# Fitting a nanobody to a helical face of a plasmid stabilization protein

The site on this bacterial plasmid stabilization protein mixes two kinds of chemistry. Aromatic and aliphatic side chains from its helices and a strand lie beside glutamine, glutamates and arginine, so a binder must cover a greasy surface while accommodating polar neighbors.

Target sequence: MNSAKFDPEAQAEFLSAVMYYEKCQEGLGRRFRLLVESAVQKIVESPFIYRTLKAPFRRYLLPKFPYSIIYSIEPDHIRIIAVAHNKRKPGYWSNRFQNLQKSSDK

Starting nanobody: QVQLVESGGSLVQPGGSLRLSCAASGRTSSIRAMGWFRQAPGKEREFVAAILLSLGITNYADSAKGRFTLSRDNTKNTVYLQMNSLKPDDTAVYYCAADRDWFLTLENGEADYWGQGTQVTVSS

Predicted starting complex, target first:
Amino acid sequence: MNSAKFDPEAQAEFLSAVMYYEKCQEGLGRRFRLLVESAVQKIVESPFIYRTLKAPFRRYLLPKFPYSIIYSIEPDHIRIIAVAHNKRKPGYWSNRFQNLQKSSDK
Amino acid sequence: QVQLVESGGSLVQPGGSLRLSCAASGRTSSIRAMGWFRQAPGKEREFVAAILLSLGITNYADSAKGRFTLSRDNTKNTVYLQMNSLKPDDTAVYYCAADRDWFLTLENGEADYWGQGTQVTVSS
Repeated sequence: MNSAKFDPEAQAEFLSAVMYYEKCQEGLGRRFRLLVESAVQKIVESPFIYRTLKAPFRRYLLPKFPYSIIYSIEPDHIRIIAVAHNKRKPGYWSNRFQNLQKSSDK
Repeated sequence: QVQLVESGGSLVQPGGSLRLSCAASGRTSSIRAMGWFRQAPGKEREFVAAILLSLGITNYADSAKGRFTLSRDNTKNTVYLQMNSLKPDDTAVYYCAADRDWFLTLENGEADYWGQGTQVTVSS
């Protein structure tokens, strides 16, 4: 398992969170980015050890920020499905799984 | 200590497509983001698109969304800008840029490394 791929909605959530935190305080967006980078690296290194939600979804809870990384394990990569604020409706991202399976076929 | 070499700039008719490439060499392990800027005659250089290499996350200027796609080759330290539905307003010198710290800094027009530029001309 060599890489992670972000769903389009997860990319948007990540960028929005980075911009939000940077507006709150100079440098805070950078700290958020670094923690997400570290989290994704840890997930890629040990994808099966983090909390299972409803299959196939797993959750990595970020330290210091009220966000979680929602991911699934695919045959050749880790799919990052959401960068989810912990206060949002649980499972709001669940329909994203179906939308991207077709694009991986080319 | 990082060198960026662009290629692929050309003359193209309106509605056409081009693919730009940027290859990074040298101490590339320090680079966290790569992207593209452009500068039309008499205008300031403006952000087009960037990718955060660690996560593969892309960001686009409003003028590029829906028409341009930034991608990378994970094995070659190379990024590509696929430009579709080109318009005369896209005529510019396109510069590859790379940054050691953060792609948000790259979006603000600041970057640690710059390429020489490649000319894209959209004209009939």

All structures and binding outcomes here are computational estimates, untested by experiment. Numbering is sequential along each chain and follows no antibody scheme. Each step makes replacements in the best nanobody so far, called the parent sequence, and is compared with it.

## Step 1: R32H/F103L/E107Q

In CDR1, Arg32 sits near the like-charged target Arg33. In CDR3, Phe103 rests on target Leu15 and Glu107 has no stable partner. The variant ranks about the same and is not kept. Leu103 shifts to target Val18 and Glu22, while His32 and Gln107 graze target Arg33 and Glu22, respectively. Easing the apparent repulsion brings no net gain in this combination.

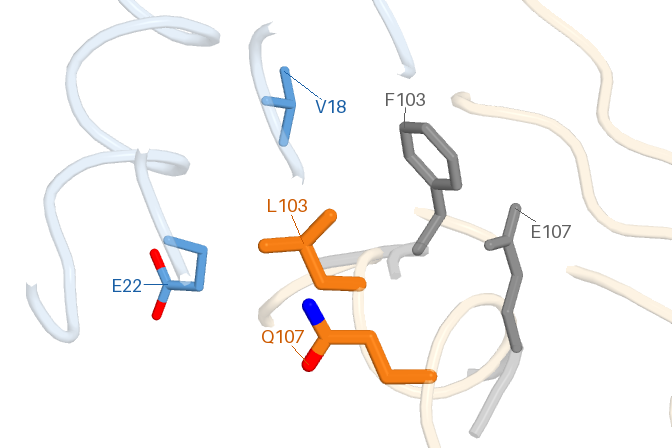
F103L/E107Q near target Val18 and Glu22, with the old binder overlaid on the new pose (old side chains gray, new orange, target blue). In every panel, a dashed line is a polar contact in that particular model; the text counts only contacts that most of the models share.

## Step 2: W102I/E107Q/D112A

Within CDR3, Trp102 lies against target Val18 and Arg33, while Glu107 and Asp112 make no lasting contact. Predicted affinity increases, and all three replacements carry forward. Ile102 keeps both partners and adds target Phe14, so a compact side chain may settle closer to the hydrophobic surface. Gln107 and Ala112 remain unengaged, but removing their negative charges could also matter.

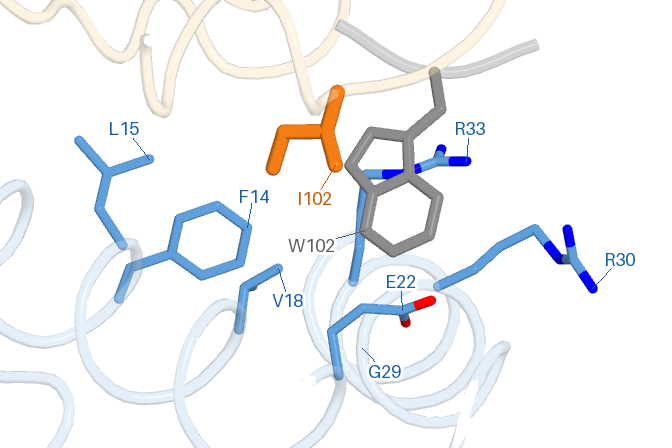
W102I among target Phe14, Val18 and Arg33.

## Step 3: L55Y/I102F

Leu55 in CDR2 nestles among target Phe6, Phe14, Glu37 and Val40, and Ile102 touches target Phe14, Val18 and Arg33. The variant is predicted to bind far more weakly and is dropped. No reliable pose emerges, though tyrosine plausibly fits poorly in the space leucine fills.

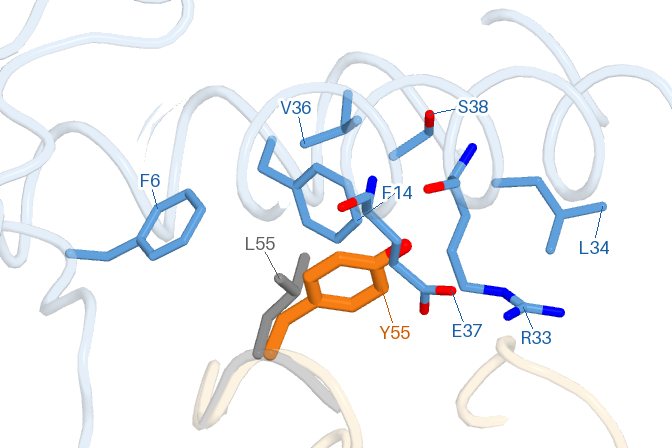
L55Y overlaid on the parent pose near target Phe6, Phe14 and Glu37.

## Step 4: L55A/L106W

Leu55 occupies that same pocket, and Leu106 in CDR3 contacts target Leu15. The pair is computed to be strongly unfavorable and is discarded. The binder's placement becomes uncertain. Alanine may leave a cavity, and tryptophan may crowd the helix.

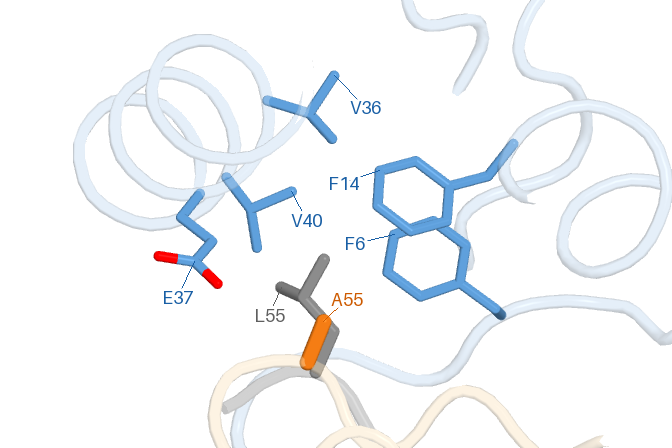
L55A overlaid on the parent pose near target Phe6, Phe14 and Val40.

## Step 5: T58I/D101L/I102M

Thr58 in CDR2 hydrogen-bonds to target Gln11, Asp101 in CDR3 forms salt bridges with target Arg30 and Arg33, and Ile102 meets target Phe14, Val18 and Arg33. This design ranks far worse, so the parent sequence stands. There is no dependable pose to inspect, but hydrocarbon side chains at 58 and 101 cannot supply those polar bonds.

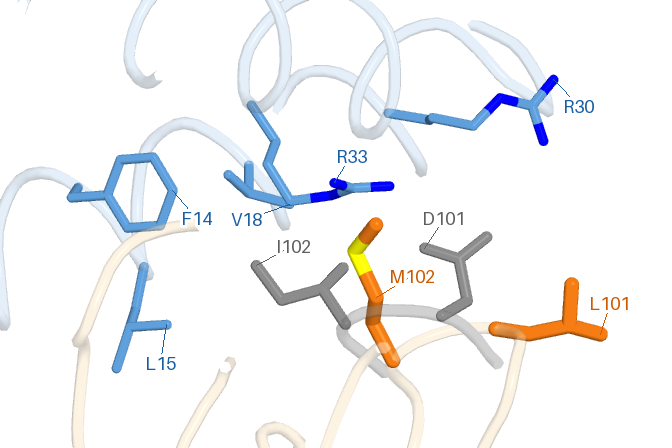
D101L/I102M overlaid on the parent pose near target Val18, Arg30 and Arg33.

## Step 6: F103L/T105I

In CDR3, Phe103 now leans on target Glu22, and Thr105 only brushes target Leu15. The variant is predicted to bind more tightly and becomes the parent sequence. Ile105 packs against target Leu15, while Leu103 has no consistent contact. Better cover for that nonpolar patch is a plausible cause, although neither replacement is isolated.

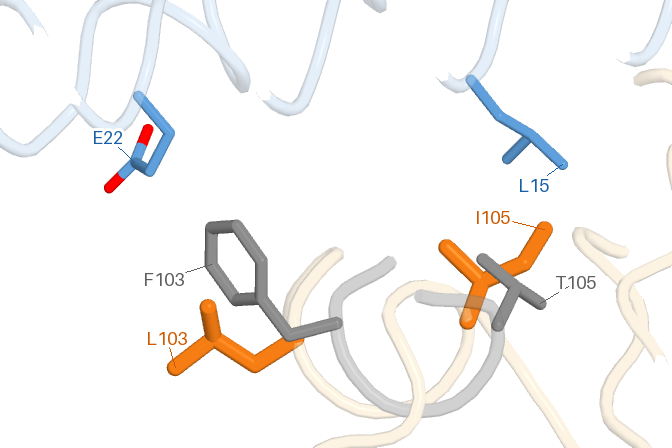
F103L/T105I beside target Leu15 and Glu22.

## Step 7: I57L/N59D

In CDR2, Ile57 spans target Phe6, Gln11, Phe14 and Leu15, and Asn59 also touches Leu15. Predicted affinity decreases sharply, and the pair is rejected. Both positions lose target Leu15, and Asp59 merely grazes target Gln11. Binder Thr58 loses a hydrogen bond to that glutamine, although binder Leu103 gains target Met19. Altered branching or the new charge may unsettle CDR2.

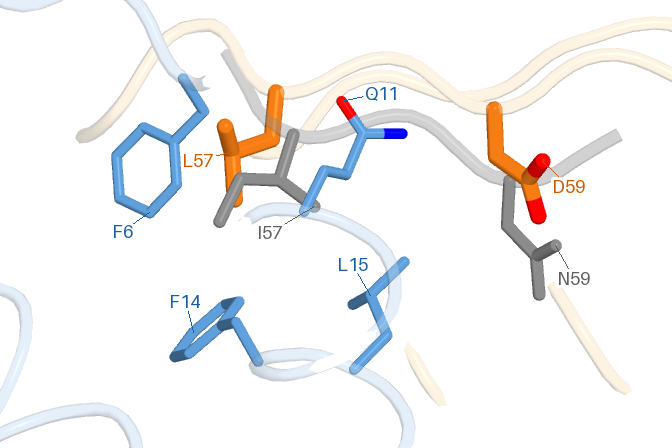
I57L/N59D beside target Phe6, Gln11, Phe14 and Leu15.

## Step 8: I57V/I105L

Ile57 covers the same patch, sharing target Leu15 with Ile105. Predicted affinity is essentially unchanged, and the parent sequence stays. Val57 keeps all of isoleucine's partners, perhaps because both branch at the beta carbon. Leu105 disengages, but binder Leu103 and Leu106 pick up target Met19 and Leu15, respectively, which may compensate.

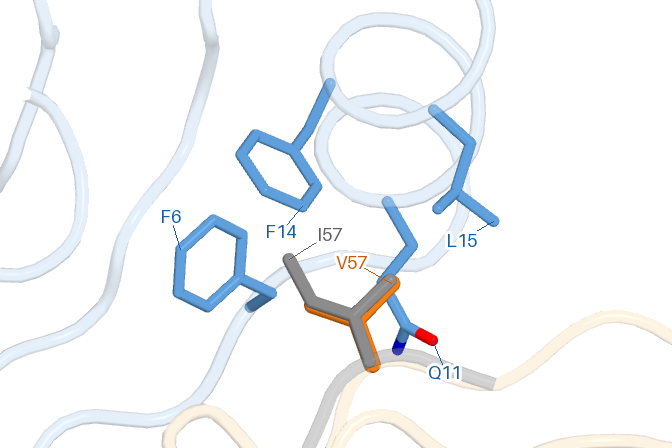
I57V beside target Phe6, Gln11, Phe14 and Leu15.

## Step 9: L55N/I105Y

Leu55 fills the pocket by target Phe6 and Phe14, and Ile105 rests on target Leu15. By the model, this variant is far less likely to bind, and it is set aside. Its pose is unresolved. Burying a polar asparagine is probably costly, though the bulky tyrosine may contribute.

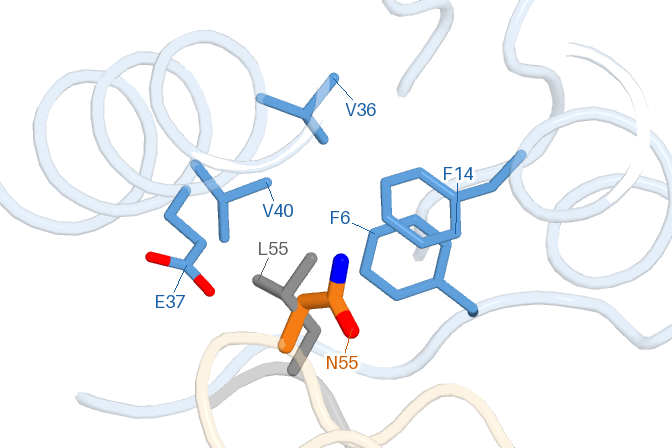
L55N overlaid on the parent pose near target Phe6, Phe14 and Val40.

## Step 10: L52Q/I57R

Leu52 in CDR2 contacts target Phe14 and Arg33, while Ile57 touches target Phe6, Gln11, Phe14 and Leu15. The pair ranks far worse and is not adopted. No trustworthy complex is predicted, possibly because glutamine and arginine must shed water to lie against aromatic rings.

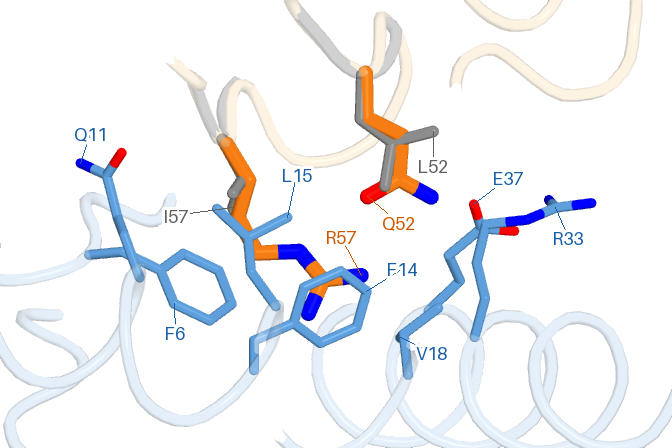
L52Q/I57R overlaid on the parent pose near target Phe6, Phe14 and Arg33.

## Step 11: L55M/N59W

Leu55 sits among target Phe6, Phe14, Glu37 and Val40, with Asn59 against target Leu15. The change is computed to be highly unfavorable and is dropped. Met55 retains the pocket and adds target Val36, and Trp59 still touches target Leu15. However, binder Ile57 loses target Leu15, and binder Thr58 loses a hydrogen bond to target Gln11. The larger side chains may displace their neighbors.

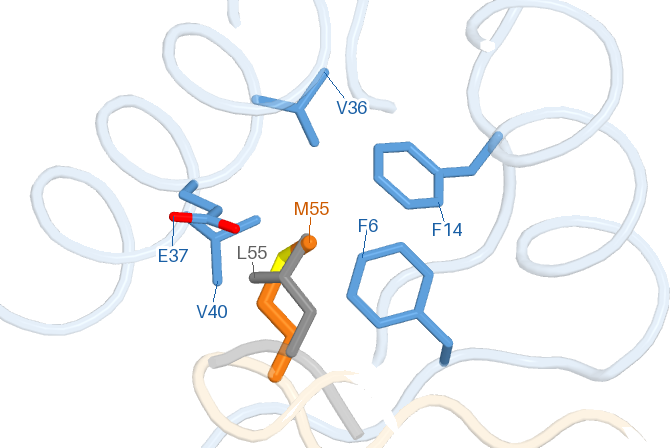
L55M among target Phe6, Phe14, Val36, Glu37 and Val40.

## Step 12: I57V/I102F

Ile57 holds its usual patch, and Ile102 currently touches target Val18 and Arg33. The variant ranks about level with the parent sequence, which is retained. Val57 preserves its contacts, and Phe102 moves to target Leu15. This tolerance of Phe102 points to L55Y as the likelier problem in step 3.

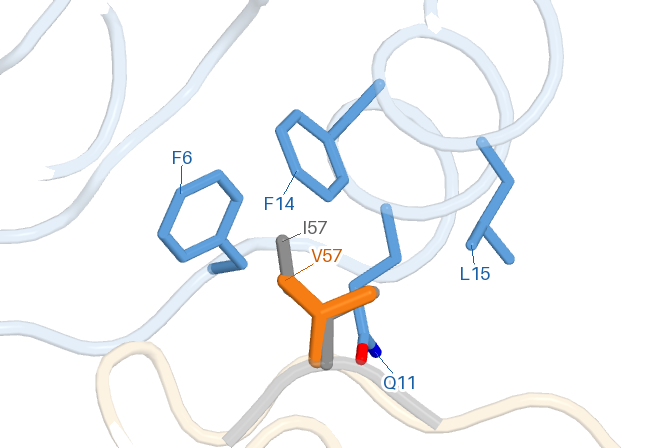
I57V against target Phe6, Gln11, Phe14 and Leu15.

## Step 13: L104R/L106M

In CDR3, Leu104 has no regular partner, and Leu106 now lies on target Val18 and Met19. Predicted affinity increases, and both replacements are kept. Met106 spans target Leu15 and Met19, and binder Leu103 and Gln107 also reach Met19. Flexible methionine may help the loop settle along the helix. Arg104 stays unengaged, so contacts do not explain any part it plays.

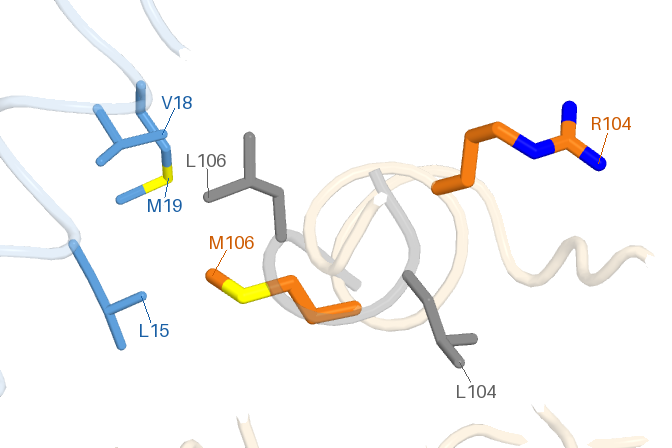
L104R/L106M with target Leu15, Val18 and Met19.

## Step 14: L52K/N59L

Leu52 lies against target Phe14 and Arg33, and Asn59 against target Leu15. The variant is predicted to bind much more weakly and is discarded. It cannot be placed reliably. Lysine would bring positive charge beside target Arg33, though losing Asn59 may also hurt.

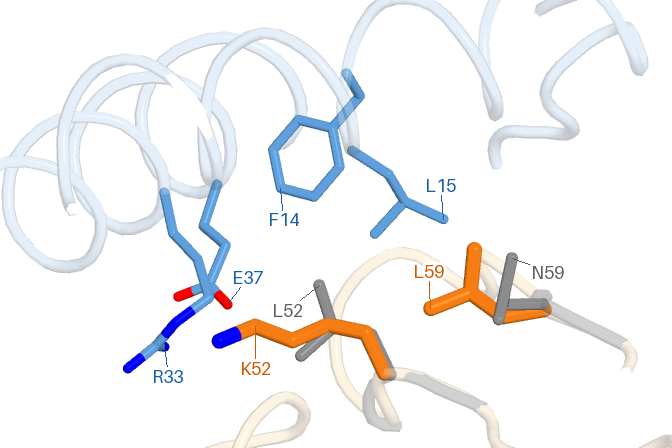
L52K/N59L overlaid on the parent pose near target Phe14, Leu15 and Arg33.

## Step 15: L55T/T58A

Leu55 fills its hydrophobic pocket, and Thr58 hydrogen-bonds to target Gln11. The design ranks far worse, leaving the parent sequence in place. With no credible pose, the likely reasons are that threonine underfills the pocket and alanine lacks a hydrogen-bonding hydroxyl.

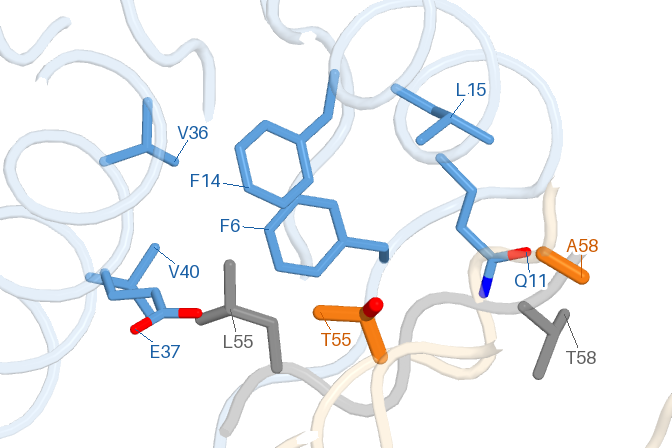
L55T/T58A near target Phe6, Gln11, Phe14 and Val40.

## Step 16: R32L/I57M

Arg32 remains close to target Arg33, and Ile57 covers target Phe6, Gln11, Phe14 and Leu15. Predicted affinity decreases greatly, and neither replacement is kept. The pose is uncertain. Since position 32 accepts histidine in step 1, unbranched Met57 is the stronger suspect, but Leu32 is not cleared.

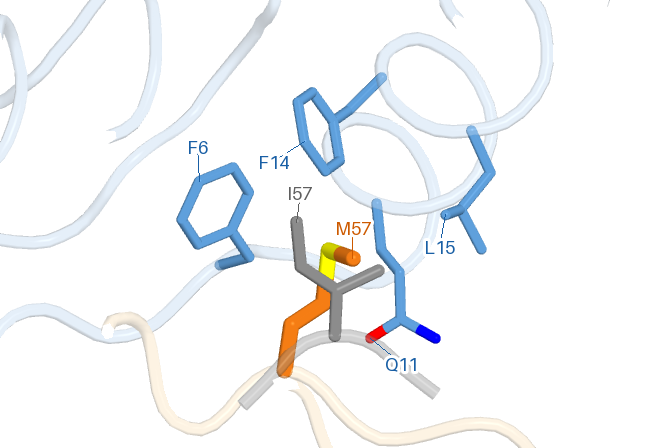
I57M near target Phe6, Gln11, Phe14 and Leu15.

## The resulting design: W102I/F103L/L104R/T105I/L106M/E107Q/D112A

The best design comes from step 13. It ranks far better than the start, has a confidently predicted interface and differs only in CDR3.

Final sequence: QVQLVESGGSLVQPGGSLRLSCAASGRTSSIRAMGWFRQAPGKEREFVAAILLSLGITNYADSAKGRFTLSRDNTKNTVYLQMNSLKPDDTAVYYCAADRDILRIMQNGEAAYWGQGTQVTVSS

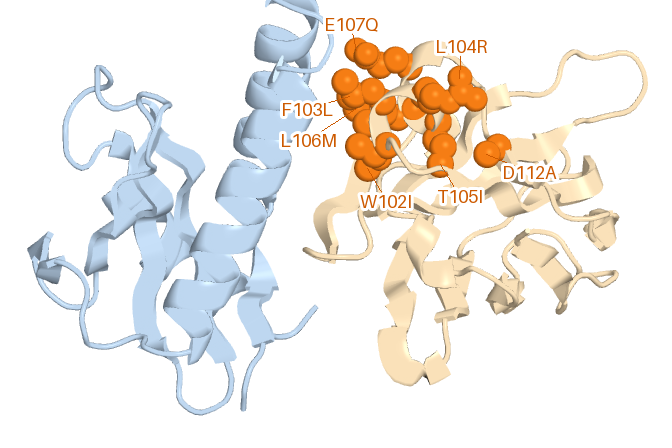
The final complex, with the target pale blue, the binder pale orange and side chains that differ from the start as orange spheres.

## What this target wants

The predictions favor a closely fitted CDR2 around target Phe6 and Phe14: leucine at binder positions 52 and 55, and beta-branched isoleucine or valine at 57. Alongside them, binder Ser54 and Thr58 hydrogen-bond to target Glu37 and Gln11, respectively, and binder Asn59 rests on target Leu15.

CDR3 offers more freedom, and the favored combinations are largely aliphatic. Binder Leu103, Met106 and Gln107 together cover target Leu15, Val18, Met19 and Glu22. Binder Asp101, Ile102 and Ile105 are absent from the final contacts, so their earlier interactions appear less fixed.

The predictions argue against polar or charged side chains at binder positions 52, 55 and 57, resizing Leu55, replacing Asn59, and disturbing the bond between Thr58 and target Gln11. Because every step combines replacements, these preferences are inferred from recurring patterns.